Recognition of a Wolbachia HU protein by a helical minibinder

A tyrosine in a loop is the only aromatic residue of the site considered here, on an HU family DNA-binding protein from unclassified Wolbachia. Beside it runs a helix whose aliphatic face is bordered by acidic side chains.

The target sequence, possibly one domain of the protein, is MSKICGKTYIVDEVAKKLSIKKATVDEIYDAILDVAKCALSDGYRLNLQKIGTLHTVDRKERKSRNPQTGELMTIPQHKGIKFSISEALKESINET

The starting binder, of 93 residues, is QKKDVDVFDIFIAAAIGLAVAAENGDDDILKVVTAPLKQLAKINKENGISKRFIKAIFKQFEKLVKRFVSGKLAEETTKVIKEKKKEILKSSQ

Here is the predicted structure of the unmutated complex.
Amino acid sequence: MSKICGKTYIVDEVAKKLSIKKATVDEIYDAILDVAKCALSDGYRLNLQKIGTLHTVDRKERKSRNPQTGELMTIPQHKGIKFSISEALKESINET
Amino acid sequence: QKKDVDVFDIFIAAAIGLAVAAENGDDDILKVVTAPLKQLAKINKENGISKRFIKAIFKQFEKLVKRFVSGKLAEETTKVIKEKKKEILKSSQ
Repeated sequence: MSKICGKTYIVDEVAKKLSIKKATVDEIYDAILDVAKCALSDGYRLNLQKIGTLHTVDRKERKSRNPQTGELMTIPQHKGIKFSISEALKESINET
Repeated sequence: QKKDVDVFDIFIAAAIGLAVAAENGDDDILKVVTAPLKQLAKINKENGISKRFIKAIFKQFEKLVKRFVSGKLAEETTKVIKEKKKEILKSSQ
């Protein structure tokens, strides 16, 4: 039900705002995400100003049952990502 | 823990600034590139940036220069970037 704002929309809007080619913004978009991925992989916090912060967390091994098959599975220790919303965004999305 | 806030923001601003300058035929490409590299060097000296993250940033910056800038200017700009990368990596912990 929710709409997805993907790469195409962002590239088109940024290209329009900056008056530069969509292809140029496409390359910048990919470069930004590659740098962001590397930062998170290296344990940095990724601060998306006005939006919030992404960071890695360690999740320990646990056991769970597959709700479709009932089969017991081991979910090994792994890294996850946690998002912490900014106060500014939290206020913005809750305004009437 | 503000390690990556300034670094990520600096890269974004630099990438956009490079693209705009290149599209406008701006002769200040070297200036546009040099300023953010100085900022990265300062952050690395004060707080430290992992070598892997430094390499990733510079890899993307060199890639963008090659795609947006042409000819002799692209060669000169890439040389400046590579020299600064070498300096920063030597001082990185």

All structures are computed, and the effect of each change is inferred from prediction rather than measured. The binder meets the target mainly through its first and third helices. Each design is built on, and compared with, the best so far, called the reference.

D4E/F11K/A15G alters the binder's first helix, where Phe11 rests on target Ala31, Ile32 and Val35, while Asp4 and Ala15 only graze target Arg45 and Ile28, respectively. The predicted effect is strongly negative, and no reliable complex emerges. A charge on a nonpolar patch is a likely cause, although glycine may also weaken the helix.

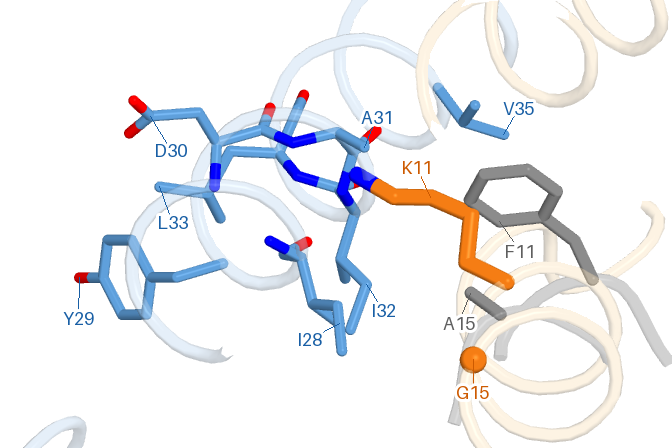
F11K/A15G, overlaid on the earlier pose near target Ile28, Ala31, Ile32 and Val35, with old side chains gray, new ones orange and target residues blue. Dashes in these pictures mark polar contacts in a single prediction; the text goes by what most predictions agree on, which may be fewer bonds.

F8L/S50A/Q60F replaces Phe8, which lies against target Ile32, Val35, Ala36 and Leu46; Ser50, hydrogen bonded to target Asp42 and Tyr44; and Gln60, which lies along target Ala31 and Val35 and bonds to Asp34. Predicted affinity is far lower, and the binder's placement becomes uncertain. Shrinking a hydrophobic anchor and removing polar side chains could each contribute.

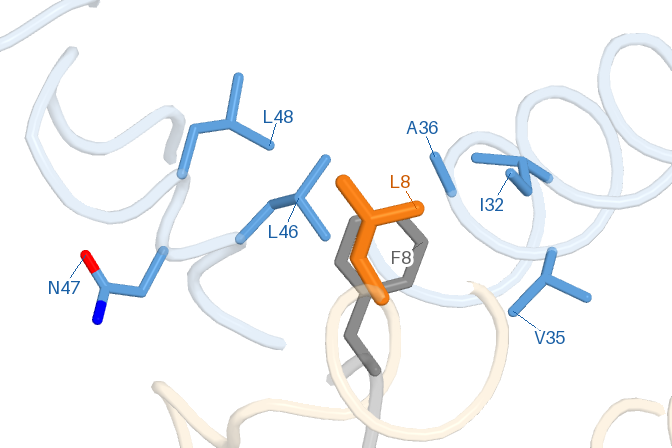
F8L beside target Ile32, Val35, Ala36 and Leu46.

In I12V/F53L, the first helix gives up Ile12, which touches target Ile32, and the third gives up Phe53, which contacts target Val35, Ala39 and Tyr44. The pair is expected to enhance affinity and becomes the reference. Val12 still reaches Ile32. Leu53 keeps Ala39 and Tyr44 but trades Val35 for Cys38, while binder Ile57 takes up Val35 and Gln60 stops packing against Asp34. Smaller side chains may let the helices settle more comfortably.

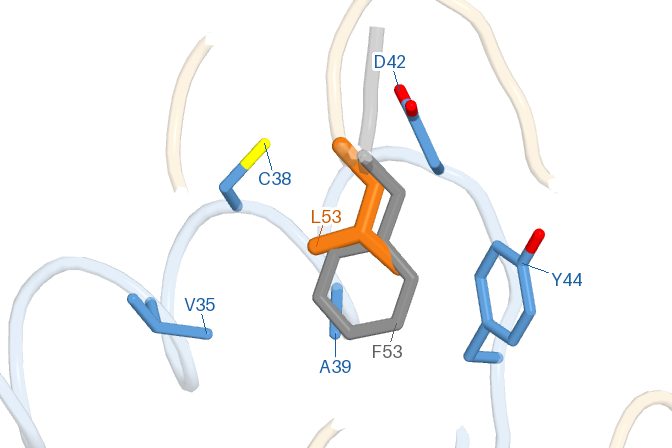
F53L among target Val35, Cys38, Ala39 and Tyr44.

F8Y/F11L/K63R changes both aromatic residues on target Ile32, along with Lys63, which scarcely reaches target Glu27. The combination is predicted to be very damaging. Tyr8 preserves the old contacts and Arg63 gains a salt bridge to Glu27, but Leu11 holds only target Val35, and binder Gln60 loses its bond to target Asp34. Poorer coverage of the hydrophobic face plausibly outweighs the new ion pair.

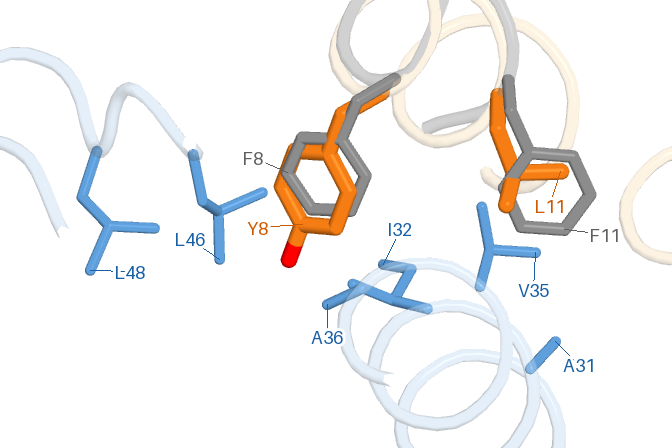
F8Y/F11L against target Ala31, Ile32, Val35, Ala36 and Leu46.

F11D/R67Q removes the ring over target Ala31, Ile32 and Val35, together with the arginine that forms a salt bridge to target Glu27. Predicted affinity falls sharply, with no dependable binding mode. Burying a carboxylate among aliphatic groups is costly, and glutamine cannot replace the lost charge, so either change could be responsible.

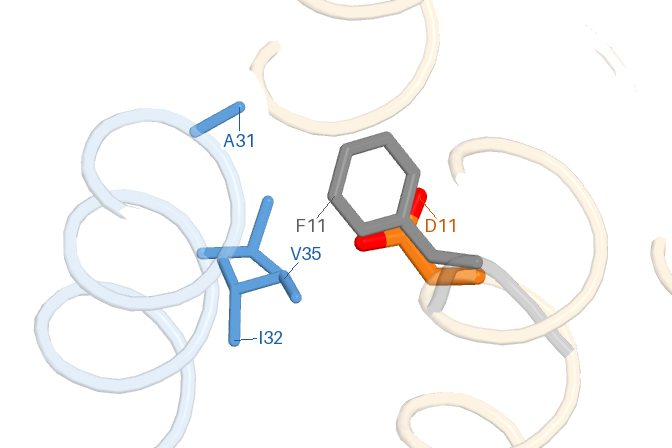
F11D facing target Ala31, Ile32 and Val35.

F11L/I49R pairs leucine at the same site with a change to loop residue Ile49, which brushes target Tyr44. This is expected to reduce affinity greatly. Arg49 packs against the tyrosine, but Leu11 again retains only target Val35, and binder Ala19 leaves target Ile28. The recurring loss suggests that hydrophobicity alone is insufficient at binder position 11, where the breadth of a ring may matter.

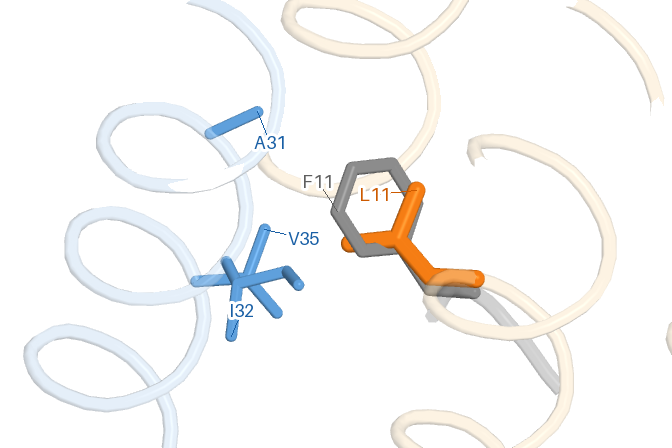
F11L with target Ala31, Ile32 and Val35.

N24K/D26T concerns the end of the first helix and the following loop, where neither Asn24 nor Asp26 makes a lasting target contact. The predicted effect is positive, and both changes enter the reference. Lys24 hydrogen bonds to the backbone of target Leu18 and lies against Ser19, while binder Val20 gains contact with target Ile20. The longer side chain probably extends the interface, though Thr26, still out of contact, may help indirectly.

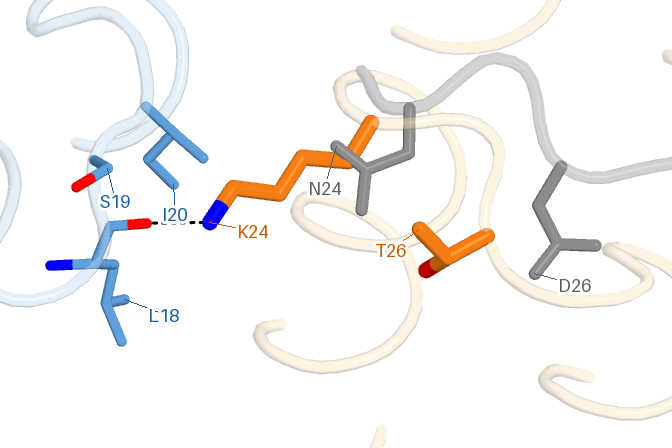
N24K/D26T near target Leu18, Ser19 and Ile20.

V12W/E23L enlarges the valine on target Ile32 and replaces Glu23, which lies against target Ile20 and Lys21 and hydrogen bonds to the Lys21 backbone and to Thr24. Much lower affinity is predicted. Trp12 gains no new partner, Leu23 keeps only Ile20, and binder Val20 loses its contact there. Leucine cannot accept the hydrogen bonds that seem to secure this end, and tryptophan may add crowding.

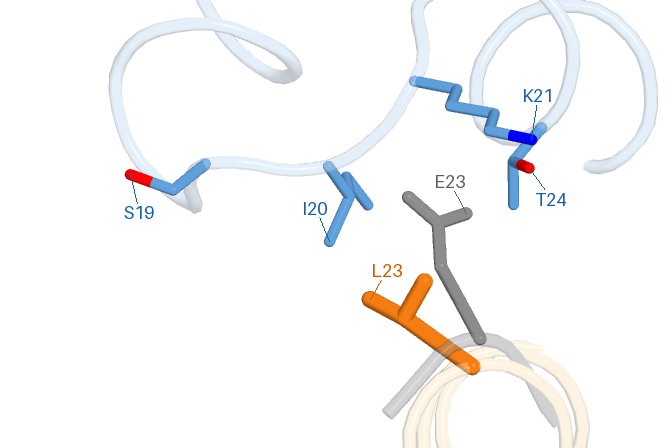
E23L beside target Ile20, Lys21 and Thr24.

V5Y/A56V changes Val5, which has no steady partner, and Ala56, which touches target Cys38. Both are predicted to be tolerated, without a clear gain, so the reference stays. Tyr5 remains unengaged and Val56 adds contact with target Val35. Extra packing here appears to bring little.

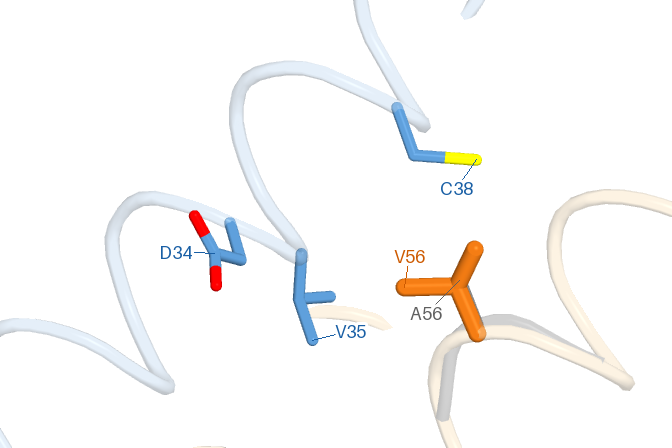
A56V near target Asp34, Val35 and Cys38.

V5A/F11H shortens the same free valine and substitutes a smaller, polar ring for the phenyl group on target Ala31, Ile32 and Val35. The predicted effect is severely negative. Ala5 touches target Asn47. His11 bonds to the Ala31 backbone and keeps Val35 but loses Ile32, and binder Phe68 leaves target Ile28. As with lysine, leucine and aspartate at position 11, the likely fault is the absence of a broad nonpolar surface.

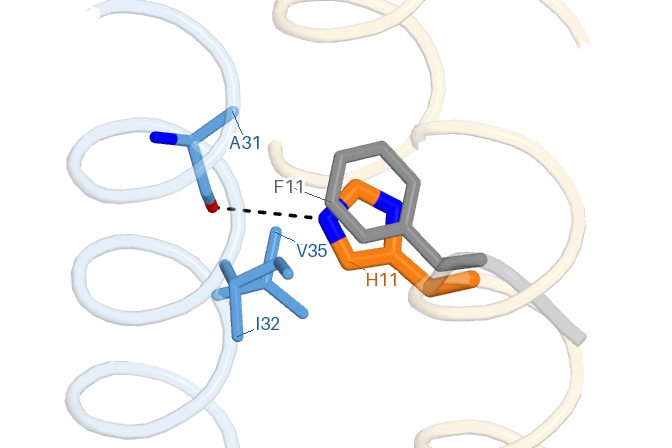
F11H with target Ala31, Ile32 and Val35.

D4N/F8Y neutralizes Asp4, which in the current reference forms a salt bridge with target Arg45, and adds a hydroxyl to Phe8, seated on target Ile32, Ala36 and Leu46. Predicted affinity is lower. Asn4 forfeits the bridge and only skims target Tyr44, while Tyr8 keeps its neighbours and adds Val35. The cost may lie in the lost charge or in a hydroxyl with no hydrogen-bond partner on the target.

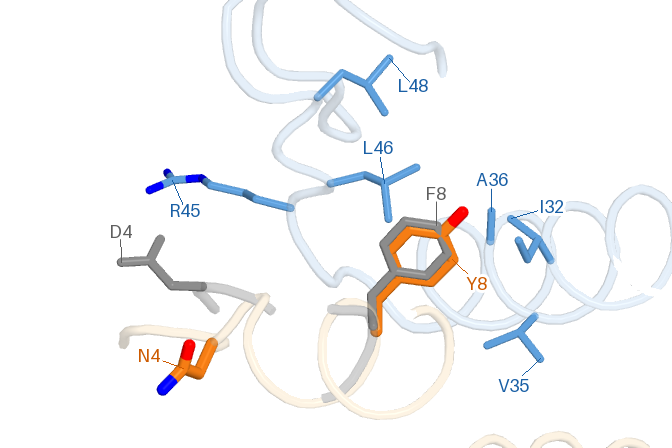
D4N/F8Y near target Ile32, Ala36, Arg45 and Leu46.

K3Y/F8W/F68Y replaces Lys3, marginally in contact with target Tyr44; Phe8, in its aliphatic pocket; and Phe68, on target Thr24, Glu27 and Ile28. A large reduction in affinity is expected. Tyr3 meets target Gly43 and Tyr44, and Trp8 reaches target Leu48 and bonds to the Asn47 backbone. However, Tyr68 bonds to Glu27 while leaving Ile28, and binder Leu64 loses target Glu27 and Ala31. The larger rings may prise the third helix away.

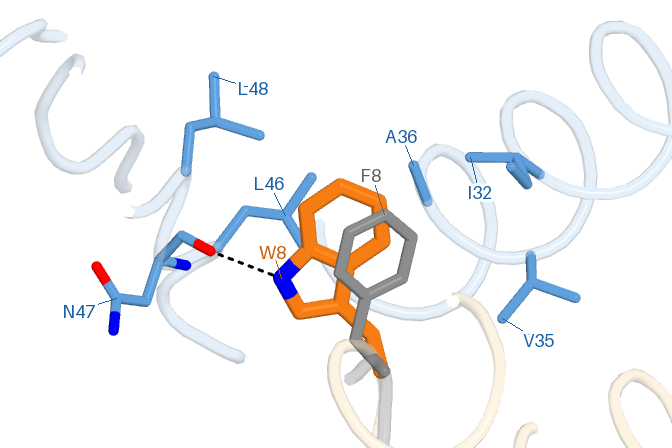
F8W among target Ile32, Ala36, Leu46, Asn47 and Leu48.

R52H/L53N/R67H alters the third helix, where Arg52 and Arg67 form salt bridges with target Asp42 and Glu27, and Leu53 contacts target Cys38, Ala39 and Tyr44. The set is predicted to be highly damaging. The histidines keep their neighbours, and His52 hydrogen bonds to Asp42, but both bridges vanish. Asn53 bonds to Asp42 through its backbone and retains only Tyr44 of its former partners. Weaker charge pairing and poorer packing probably combine.

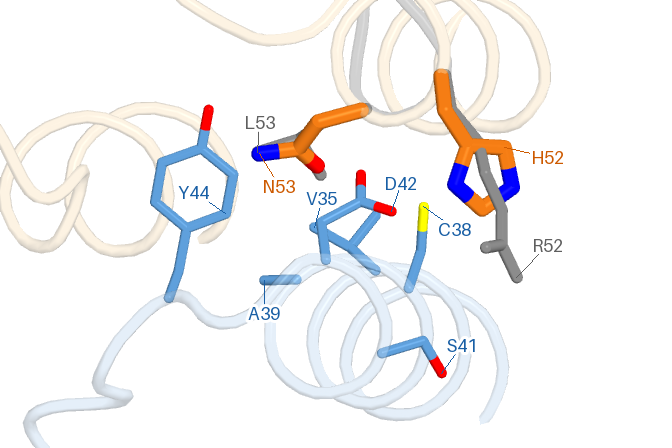
R52H/L53N near target Cys38, Ala39, Asp42 and Tyr44.

I49Y/I57E/L64N exchanges Ile49, at the fringe of target Tyr44; Ile57, on target Val35; and Leu64, on target Glu27 and Ala31. Predicted affinity is much lower, and the complex is no longer well defined. Polar groups at binder positions 57 and 64 would interrupt the third helix's nonpolar stripe, a likely but unisolated cause.

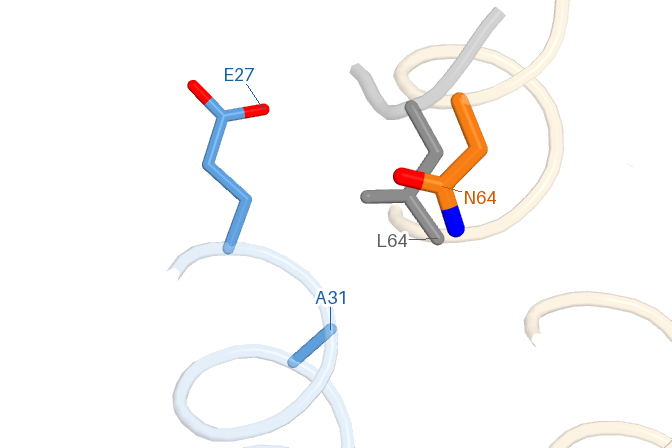
L64N opposite target Glu27 and Ala31.

R52P/F68L removes the arginine that contacts target Cys38 and pairs with Asp42, and the ring on target Thr24, Glu27 and Ile28. The predicted effect is about neutral, and the changes are not retained. Pro52 touches only Asp42 and Leu68 only Thr24. The contacts do not explain this tolerance, although proline is often accommodated near the start of a helix.

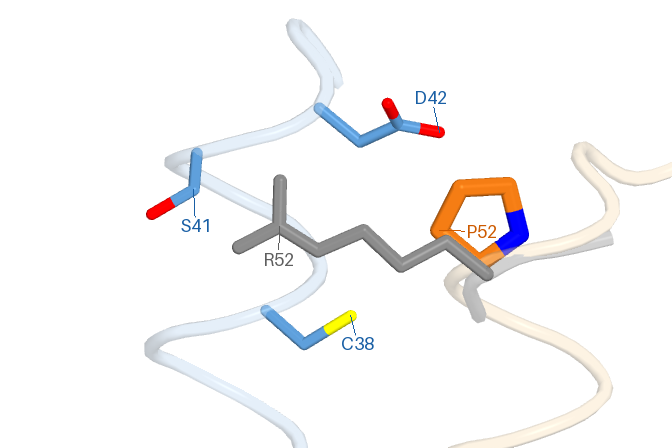
R52P beside target Cys38, Ser41 and Asp42.

G17R/A56N/Q60N changes Gly17, which lacks a target contact; Ala56, on target Cys38; and Gln60, which touches target Ala31 and Val35 and bonds to Asp34. The combination is predicted to be advantageous and becomes the reference. Asn60 preserves the glutamine's interactions, while Asn56 keeps Cys38 and adds its own hydrogen bond to Asp34. These amides may suit the boundary between nonpolar and acidic surface. Arg17 stays clear of the target but could stabilize the first helix, so the credit cannot be assigned.

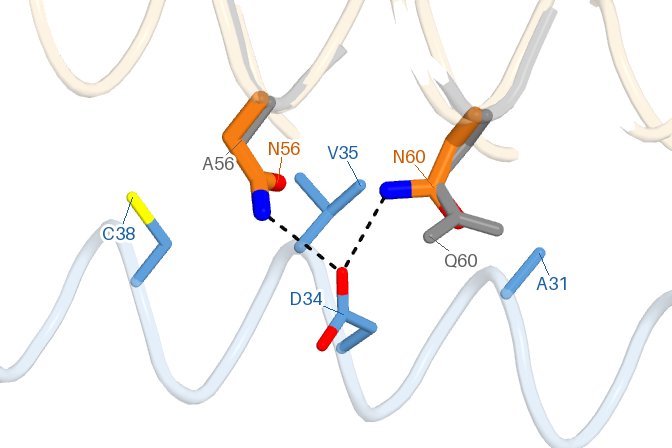
A56N/Q60N along target Ala31, Asp34, Val35 and Cys38.

K31D/K63Y replaces Lys31, in the binder's second helix and without a target partner, and Lys63, which barely reaches target Glu27. Predicted affinity is essentially unchanged, and the reference stands. Asp31 makes no contact. Tyr63 lies against Glu27 and hydrogen bonds to it, but binder Arg67 stops packing there, suggesting that one interaction offsets another.

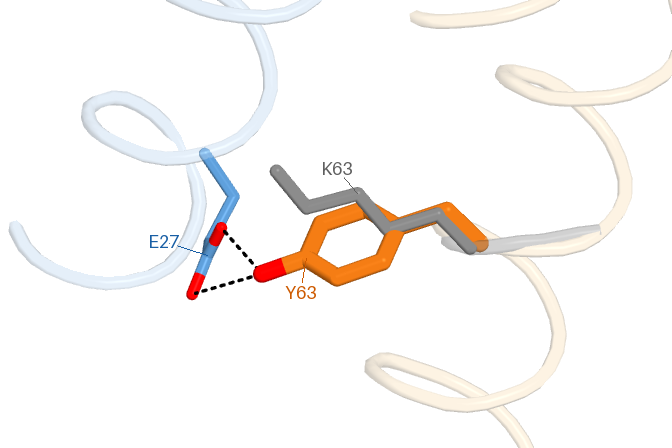
K63Y next to target Glu27.

K2P/D4K affects the binder's amino terminus, where Lys2 is free of the target and Asp4 now only grazes target Arg45. The changes are predicted to be tolerated, with no advantage, and are not carried forward. Neither new residue holds a contact. Tolerance of this charge reversal suggests that the earlier Asp4 salt bridge is dispensable, at least in this reference.

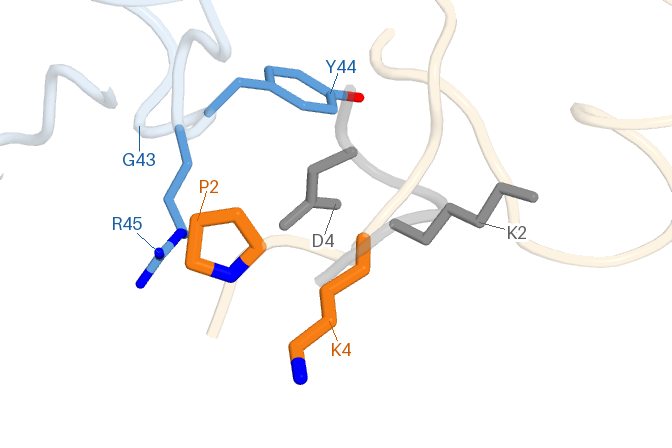
K2P/D4K near target Gly43, Tyr44 and Arg45, with the old binder overlaid on the new pose.

The best design overall carries I12V/G17R/N24K/D26T/F53L/A56N/Q60N. Its modelled interface is confident, and its predicted affinity is far higher than that of the starting binder.

Its sequence is QKKDVDVFDIFVAAAIRLAVAAEKGTDDILKVVTAPLKQLAKINKENGISKRLIKNIFKNFEKLVKRFVSGKLAEETTKVIKEKKKEILKSSQ

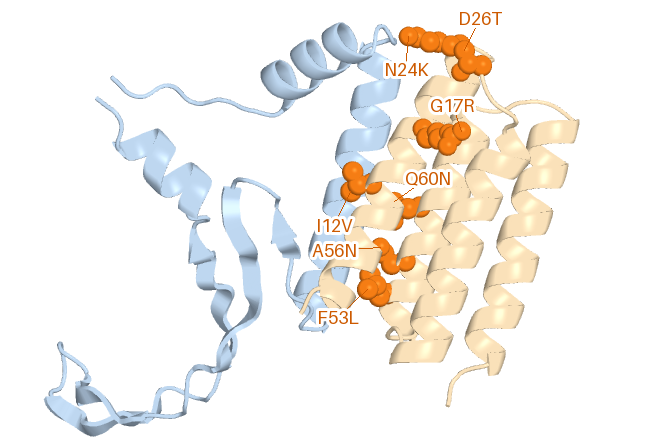
The final complex, with the target pale blue, the binder pale orange and side chains that differ from the start as orange spheres.

The predictions favor a close-fitting hydrophobic centre on target Ala31, Ile32, Val35, Ala36 and Leu46. Phenylalanine is preferred at binder positions 8 and 11: every design replacing either has lower predicted affinity, though always with other changes present. Aliphatic residues at binder positions 12, 53, 57 and 64 complete the surface, with Leu53 reaching target Tyr44.

Around this centre, the predictions favor polar partners: binder Glu23 and Lys24 at the target segment from Leu18 to Thr24, Ser50 at target Asp42 and Tyr44, Asn56 and Asn60 at target Asp34, and Arg67 at target Glu27. Binder positions 2, 4, 5, 31 and 63 appear permissive, and Arg52 and Phe68 can be exchanged together for proline and leucine at little predicted cost. The features to avoid are charged or polar groups on the aliphatic face, oversized rings in the centre, and peripheral contacts gained at the expense of central packing.